User: The target is a GntR-family transcriptional regulator from Eubacteriales, possibly a single domain, and the binder is a nanobody.

Target: MIQINYRDSRPIYEQIKDGIRKLIVQGIMESNEKLPSVRELATSLTINPNTIQRAYRELEAEGYVYTVKGKGCFVAGIPEENSARKSELLKQVADISEELKFMGTKKEDIFAVIDKVWNSK

Starting nanobody: QVQLVESGGGSVQAGGSLRLSCAASGKISDNYRVGWFRQAPGKEREGVAALLVALGVTYYADSVKGRFTVSLDNAKNTVYLQMNSLKPEDTALYYCAATKRGSGERLDPEAYDYWGQGTQVTVSA

Folding the sequences together gives this model.
Amino acid sequence: MIQINYRDSRPIYEQIKDGIRKLIVQGIMESNEKLPSVRELATSLTINPNTIQRAYRELEAEGYVYTVKGKGCFVAGIPEENSARKSELLKQVADISEELKFMGTKKEDIFAVIDKVWNSK
Amino acid sequence: QVQLVESGGGSVQAGGSLRLSCAASGKISDNYRVGWFRQAPGKEREGVAALLVALGVTYYADSVKGRFTVSLDNAKNTVYLQMNSLKPEDTALYYCAATKRGSGERLDPEAYDYWGQGTQVTVSA
């Protein structure tokens, strides 16, 4: 369940955005599933609707959600056309891999982690 | 896959309160959508309340907004329906339902796959 940590260094809208993105990536929220309205989520989390609206707008810019006028906000399909987000993620994989290599992690152990992700439903 | 058992129904006078419980046989993980439905004699089953577990968002039929509250106790694997300010028109057999599907409307019975057997609520004038 998504939760807001008021002592976190991230702004509230980023926590909401990161939480929803994780649910989408993990398949917990399905492609084309309707997200709660801005008001419904704001009421549930007890936060300003403008903060939810910002999180939804930014998720849409990242390609994770889409808006249908008069109907609401929905989980997008695979964001294949967001090359900037993909490049950023690949850079993070490289940075993480470099630190693991420095720590003595075997390449095979990294591959096993990746294989588990690709083989999960 | 999940088995649901409702309890807490009964008879109460108008204006009274009841809390329904729905015990699940397994963990209600974040990928569940849970709902409460009711069916009065001679009527179709209708959505009362729903919970999108992943986001903690609740949905209510207009007829119960402000009076009913749906919640989840993760430790007990139990979904609750707190019913306040009960009216005779709330008299019905109440069902708990769950699904892992994201399709369909939250208060639409057709969106749900797993159903309890129901618990009777009777509200007298």
């Amino acid at each position: 369940m998504i939760q807001i940590n008021y002592r976190d260094s991230r702004p509230i809208y980023e926590q909401i955005k990161d939480g929803i993105r994780k649910l989408i990536v993990q398949g917990i929220m399905e492609s084309n599933e309707k997200l709660p309205s801005v008001r419904e989520l704001a009421t549930s989390l007890t936060i300003n609707p403008n903060t939810i609206q910002r999180a939804y707008r930014e998720l849409e810019a990242e390609g994770y959600v889409y808006t249908v006028k008069g109907k609401g906000c929905f989980v997008a399909g695979i964001p294949e056309e967001n090359s900037a987000r993909k490049s950023e993620l690949l850079k993070q994989v490289a940075d993480i891999s470099e630190e693991l290599k420095f720590m003595g992690t075997k390449k095979e152990d990294i591959f096993a982690v990746i294989d588990k992700v690709w083989n999960s439903k | 896959q999940v088995q649901l058992v409702e309890s807490g129904g009964g008879s109460v006078q108008a204006g009274g309160s009841l809390r329904l419980s729905c015990a699940a046989s397994g963990k209600i993980s974040d990928n569940y959508r849970v709902g409460w439905f009711r069916q009065a004699p001679g009527k179709e089953r209708e959505g009362v309340a729903a919970l999108l577990v992943a986001l903690g968002v609740t949905y209510y039929a207009d007829s119960v907004k402000g009076r009913f509250t749906v919640s989840l106790d993760n430790a007990k694997n139990t979904v609750y329906l707190q019913m306040n300010s009960l009216k005779p028109e709330d008299t019905a057999l109440y069902y708990c339902a769950a699904t892992k599907r994201g399709s369909g409307e939250r208060l639409d019975p057709e969106a749900y796959d797993y159903w309890g057997q129901g618990t009777q609520v009777t509200v007298s004038a």

Where is the site?

Advisor: It spans the target's N-terminus, a hydrophobic patch around Leu23, Met29 and Pro36, and nearby Glu30, Glu33 and Glu40. All structures and outcomes here are predictions, with no measured affinities behind them. Numbering is sequential along each chain, and each variant is compared with the template, the best design so far.

User: What about Val53 to Ile with Ala54 to Val, in CDR2?

Advisor: Val53 grazes target Met1, while Ala54 rests on target Leu23 and makes a backbone hydrogen bond with Ile2. The variant comes out far behind in the prediction. It has no reliable pose; enlarging both neighbors may crowd the loop.

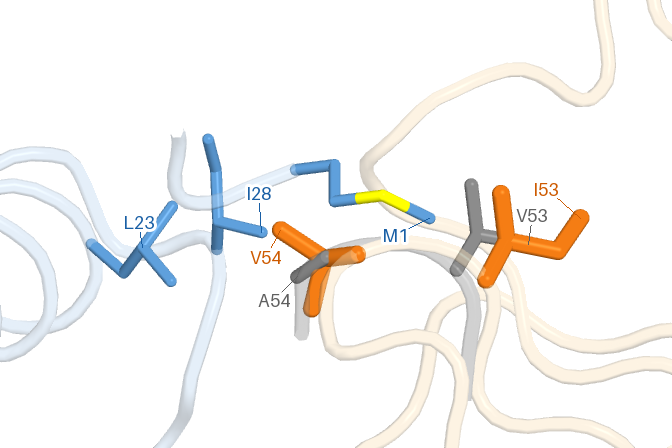
Val53 to Ile and Ala54 to Val near target Met1, Leu23 and Ile28, with old side chains gray, new ones orange and target residues blue. In every panel, a dashed line is a polar contact in that particular model; the text follows the consensus of the predictions, so the two can differ.

User: And Leu55 to Phe with Glu110 to Lys?

Advisor: Leu55 sits against target Ile2, Leu23, Met29 and Pro36; Glu110, in CDR3, has no lasting contact. The calculation favors this pair, which becomes the template. Phe55 keeps those partners, reaches target Ile20 and Leu41, and hydrogen-bonds through its backbone to Ser44. Binder Tyr59 gains a hydrogen bond to target Glu40, while Val57 leaves target Ser44. Lys110 stays out of contact, so fuller hydrophobic packing is the likelier cause, though neither substitution is isolated.

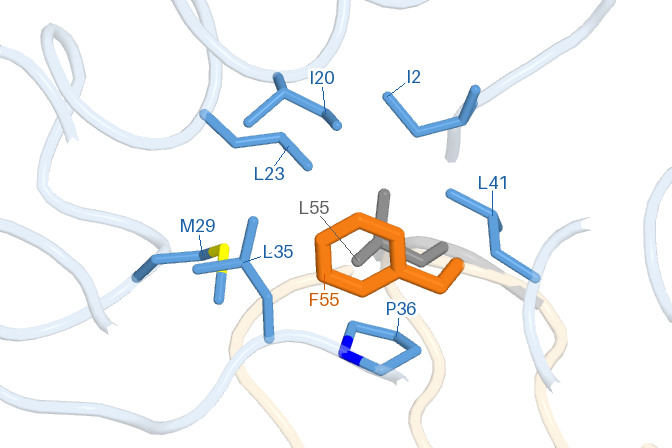
Leu55 to Phe among target Ile2, Ile20, Leu23, Met29, Pro36 and Leu41.

User: Ala54 to Val with Arg101 to Lys?

Advisor: Ala54 contacts target Ile2 and Leu23, and Arg101, in CDR3, brushes target Glu30. This variant is strongly disfavored. Val54 keeps its partners and adds target Met1, and Lys101 still brushes Glu30, but binder Asp30 and Arg33 lose their hold on target Ile28. The binder may shift slightly, through either change.

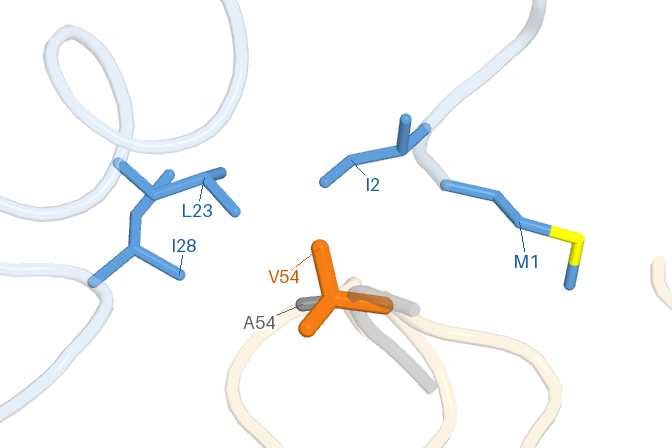
Ala54 to Val beside target Met1, Ile2, Leu23 and Ile28.

User: Phe55 to Val with Arg101 to Lys?

Advisor: Phe55 fills the hydrophobic patch, whereas Arg101 only skims target Glu30. The prediction puts the variant far behind. No dependable pose emerges, plausibly because valine is too short for the patch, although Lys101 may contribute.

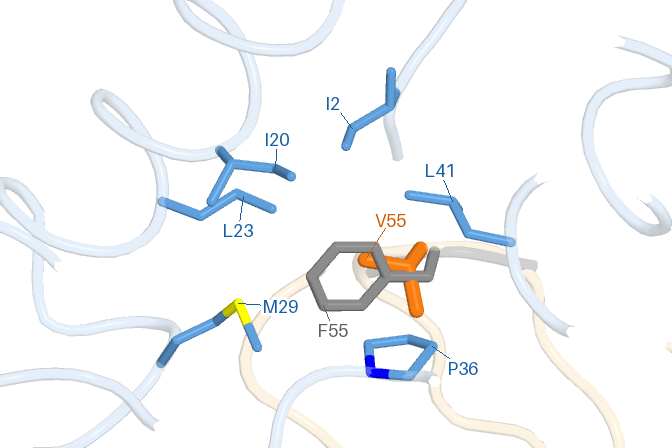
Phe55 to Val among target Ile2, Ile20, Leu23, Met29, Pro36 and Leu41.

User: Asp30 to Tyr, Arg101 to Asn and Ser103 to Asn?

Advisor: Asp30, in CDR1, hydrogen-bonds to target Met1's backbone and leans on Met1 and Ile28. The other two lightly touch target Glu30. Together they are heavily disfavored, and the binder's placement is uncertain. Losing Asp30's bond could matter, but the three effects cannot be separated.

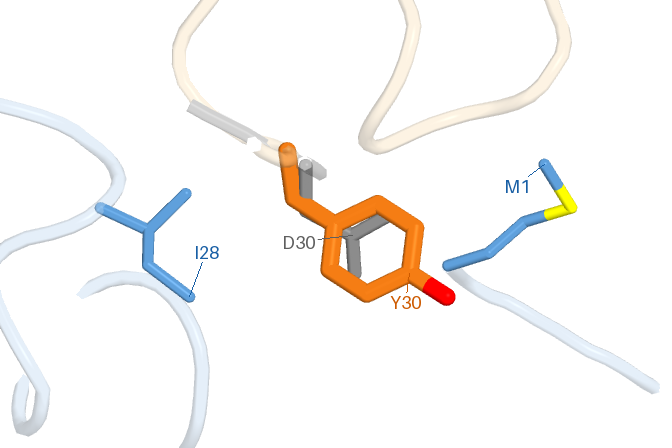
Asp30 to Tyr near target Met1 and Ile28.

User: Leu52 to Glu, Val57 to Ile and Arg101 to Glu?

Advisor: Leu52 and Val57 both lie against target Pro36, with Val57 also meeting Glu40 and Leu41; Arg101 is near target Glu30. This one falls far behind, without a trustworthy pose. Leu52's nonpolar contact may be missed, and the target's glutamates could repel the added acids.

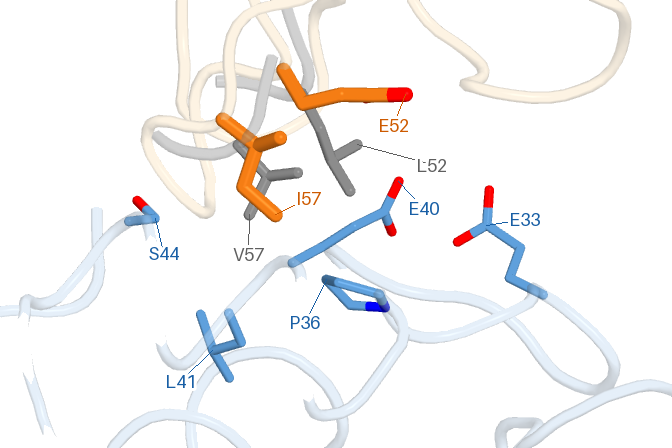
Leu52 to Glu and Val57 to Ile near target Glu33, Pro36, Glu40 and Leu41.

User: Tyr59 to Ile with Arg106 to Trp?

Advisor: Tyr59 lies along target Glu40 and hydrogen-bonds to it. Arg106 forms a salt bridge with target Glu33 and a hydrogen bond to Lys34's backbone. The variant comes out behind, by a plain but not large margin. Ile59 and Trp106 merely graze Glu40 and Glu33, respectively, suggesting that these acids prefer polar or positive partners.

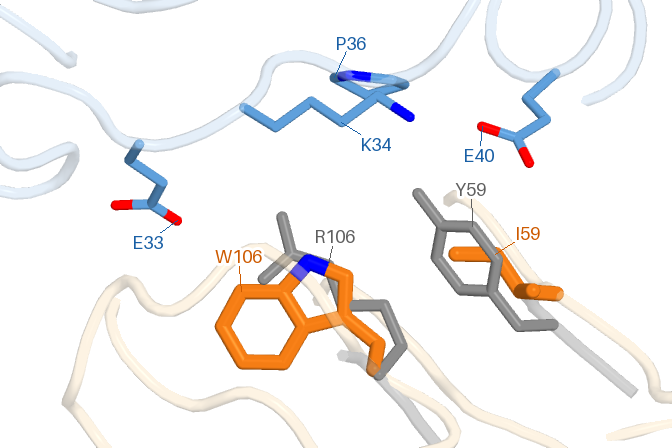
Tyr59 to Ile and Arg106 to Trp near target Glu33, Lys34, Pro36 and Glu40.

User: Ala54 to Leu, Phe55 to Arg and Arg106 to Asn?

Advisor: Ala54 and Phe55 cover the patch around target Leu23, and Arg106 pairs with target Glu33. The calculation strongly disfavors the combination and settles on no pose. Burying a charge among hydrophobic residues is probably costly, as may be losing the salt bridge.

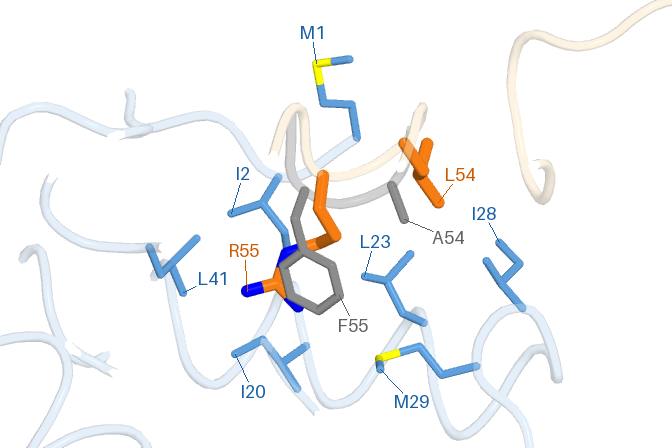
Ala54 to Leu and Phe55 to Arg, overlaid on the template's pose, near target Ile2, Ile20, Leu23 and Met29.

User: Asp30 to Phe, Val53 to Ile and Arg106 to Thr?

Advisor: Asp30 bonds to target Met1, Val53 grazes it, and Arg106 holds target Glu33 and Lys34. The variant lands far behind, with no convincing placement. Phenylalanine cannot make aspartate's hydrogen bond and threonine cannot form a salt bridge, which may together explain it.

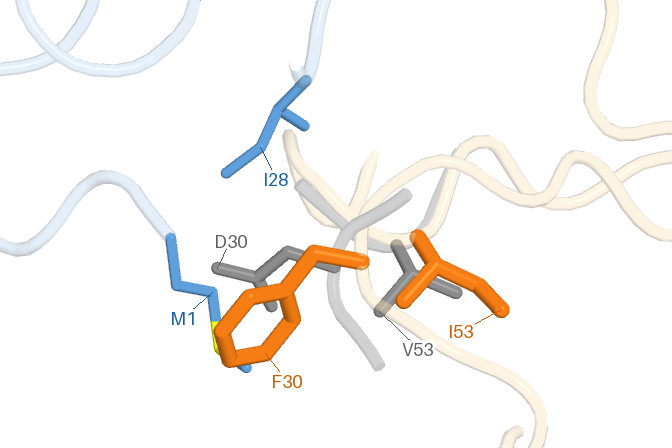
Asp30 to Phe and Val53 to Ile near target Met1 and Ile28.

User: Phe55 to Val, Val57 to Asn and Gly102 to Asn?

Advisor: Phe55 and Val57 share target Pro36 and Leu41, while Gly102's backbone hydrogen-bonds to target Glu30. These substitutions are heavily disfavored. The pose is unresolved; a smaller residue at 55 and a polar one at 57 likely erode the hydrophobic contact.

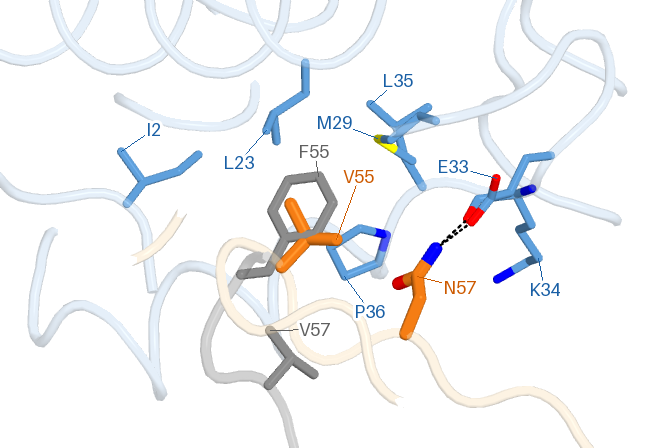
Phe55 to Val and Val57 to Asn near target Ile2, Leu23, Met29 and Pro36.

User: Leu52 to Ile, Phe55 to Ile and Gly102 to Asn?

Advisor: Leu52 touches target Pro36, Phe55 occupies the patch, and Gly102 bonds to target Glu30. In the prediction, this trails far behind and lacks a reliable pose. Both isoleucines remain hydrophobic, so shape may matter, or position 102 may have no room for a side chain.

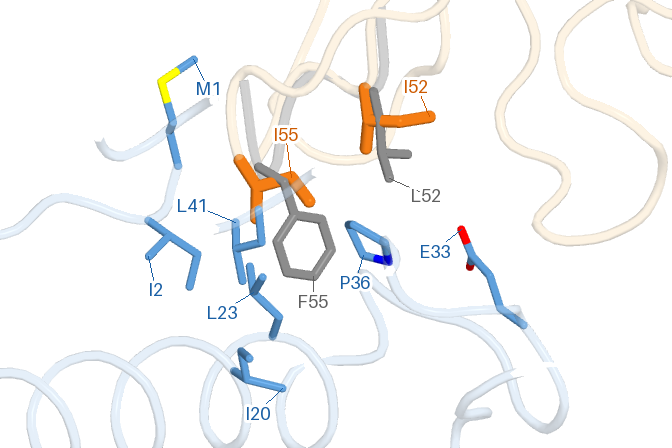
Leu52 to Ile and Phe55 to Ile, overlaid on the template's pose, near target Ile2, Leu23, Pro36 and Leu41.

User: Asp30 to Ser with Tyr59 to Phe?

Advisor: Asp30 hydrogen-bonds to target Met1, and Tyr59 to target Glu40. The pair is strongly disfavored. Ser30 only brushes target Ile28, and Phe59 still lies on Glu40 but has no hydroxyl to bond with. Binder Arg33, Gly102 and Arg106 also lose polar links to target Ile28, Glu30 and Glu33, respectively, suggesting wider loosening.

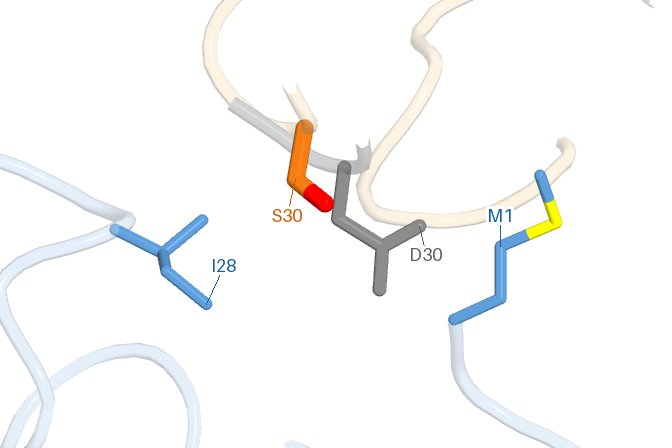
Asp30 to Ser near target Met1 and Ile28.

User: Asn31 to Leu, Asp108 to Gly and Pro109 to Ser?

Advisor: Asn31, in CDR1, rests on target Ile28; the two CDR3 residues make no steady contact. This variant comes out ahead in the prediction and becomes the template. None of the new residues holds the target. Instead, binder Tyr32 now lies against target Ile28 and Met29 and hydrogen-bonds to Glu33, while binder Asp30 lets go of target Met1 and Ile28. The loops apparently rearrange, but no single substitution can be credited.

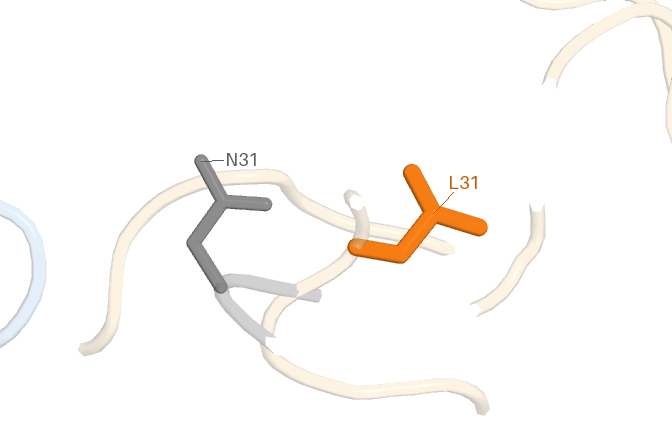
Asn31 to Leu, with the earlier binder overlaid on the new pose and no target residue close enough to draw.

User: Ser29 to Val, Val57 to Tyr and Gly102 to Arg?

Advisor: Ser29 skims target Met1, Val57 meets target Pro36 and Glu40, and Gly102 now makes backbone hydrogen bonds with target Ile28 and Glu30. The calculation places this far behind, with no credible pose. Bulk at 57 or 102 may prevent a close approach.

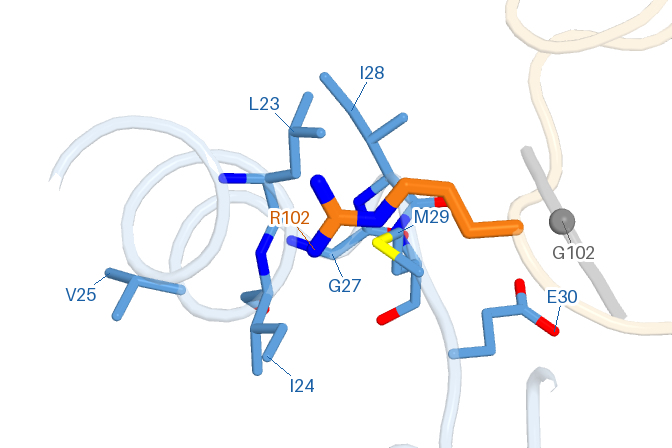
Gly102 to Arg, overlaid on the template's pose, near target Gly27, Ile28, Met29 and Glu30.

User: Gly102 to Asp with Ser103 to Tyr?

Advisor: Gly102 pairs with the target's backbone, and Ser103 now nestles against target Glu30 and hydrogen-bonds to it. The variant is heavily disfavored, its placement uncertain. Like the other replacements of Gly102, it may disrupt a tight backbone fit, though that position never changes alone.

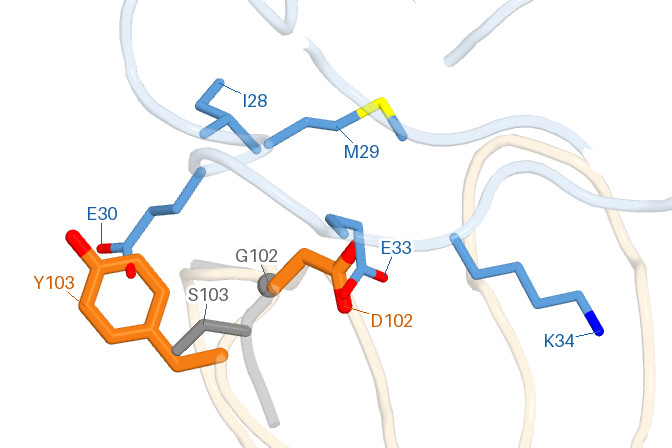
Gly102 to Asp and Ser103 to Tyr, overlaid on the template's pose, near target Ile28, Glu30 and Glu33.

User: Ala54 to Val with Gly108 to Asp?

Advisor: Ala54 touches target Met1 and Leu23 and bonds to Ile2's backbone; Gly108 has no steady contact. The prediction is about level, so the template stays. Val54 keeps Ile2 and Leu23, Asp108 remains out of contact, and Phe55 loses target Leu23. Valine seems tolerable here, so its earlier setbacks may reflect the accompanying substitutions or the older templates.

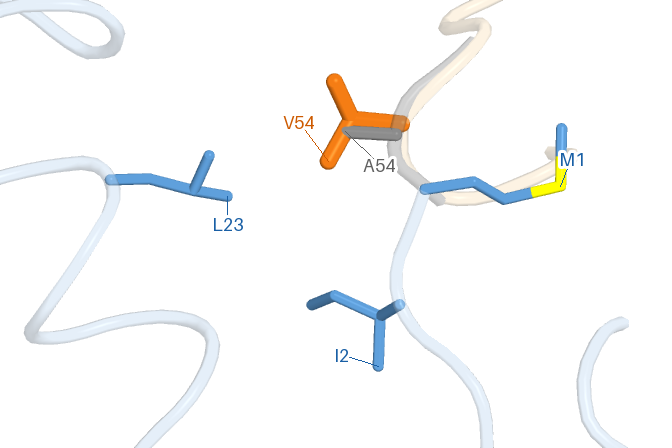
Ala54 to Val beside target Met1, Ile2 and Leu23.

User: Which design is best overall?

Advisor: The one carrying Asn31 to Leu, Leu55 to Phe, Asp108 to Gly, Pro109 to Ser and Glu110 to Lys. It comes out far ahead of the start, with a confidently predicted interface.

Final nanobody: QVQLVESGGGSVQAGGSLRLSCAASGKISDLYRVGWFRQAPGKEREGVAALLVAFGVTYYADSVKGRFTVSLDNAKNTVYLQMNSLKPEDTALYYCAATKRGSGERLGSKAYDYWGQGTQVTVSA

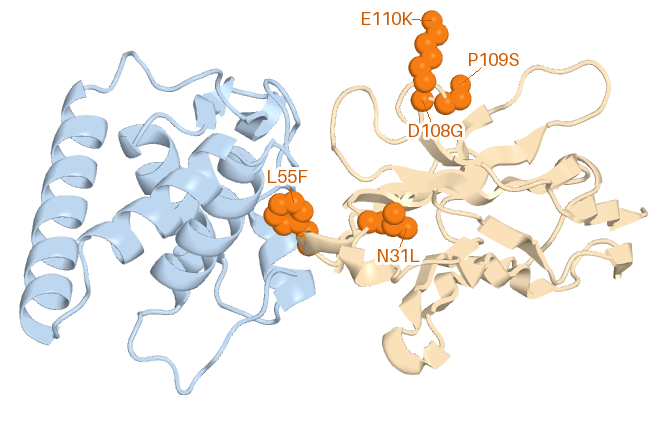
The final complex, with the target pale blue, the binder pale orange and side chains differing from the start as orange spheres.

User: What does this target want from a binder?

Advisor: The predictions favor a large hydrophobic ring at binder position 55, filling the patch formed by target Ile2, Ile20, Leu23, Met29, Pro36 and Leu41. Small nonpolar residues at 54 and 57 flank it, with backbone hydrogen bonds to target Ile2 and Ser44.

The target's acids suit polar partners: binder Tyr32 and Arg33 for Glu33, Tyr59 for Glu40, and Ser103 for Glu30. Gly102 lets CDR3 pair with the target's backbone, which binder Arg101 and Arg106 also hydrogen-bond to.

The calculation disfavors variants that shrink or charge position 55, give 102 a side chain, add acids near the target's glutamates, or replace Tyr59, Arg101 or Arg106. Because substitutions always come in groups, these position-by-position preferences remain inferences.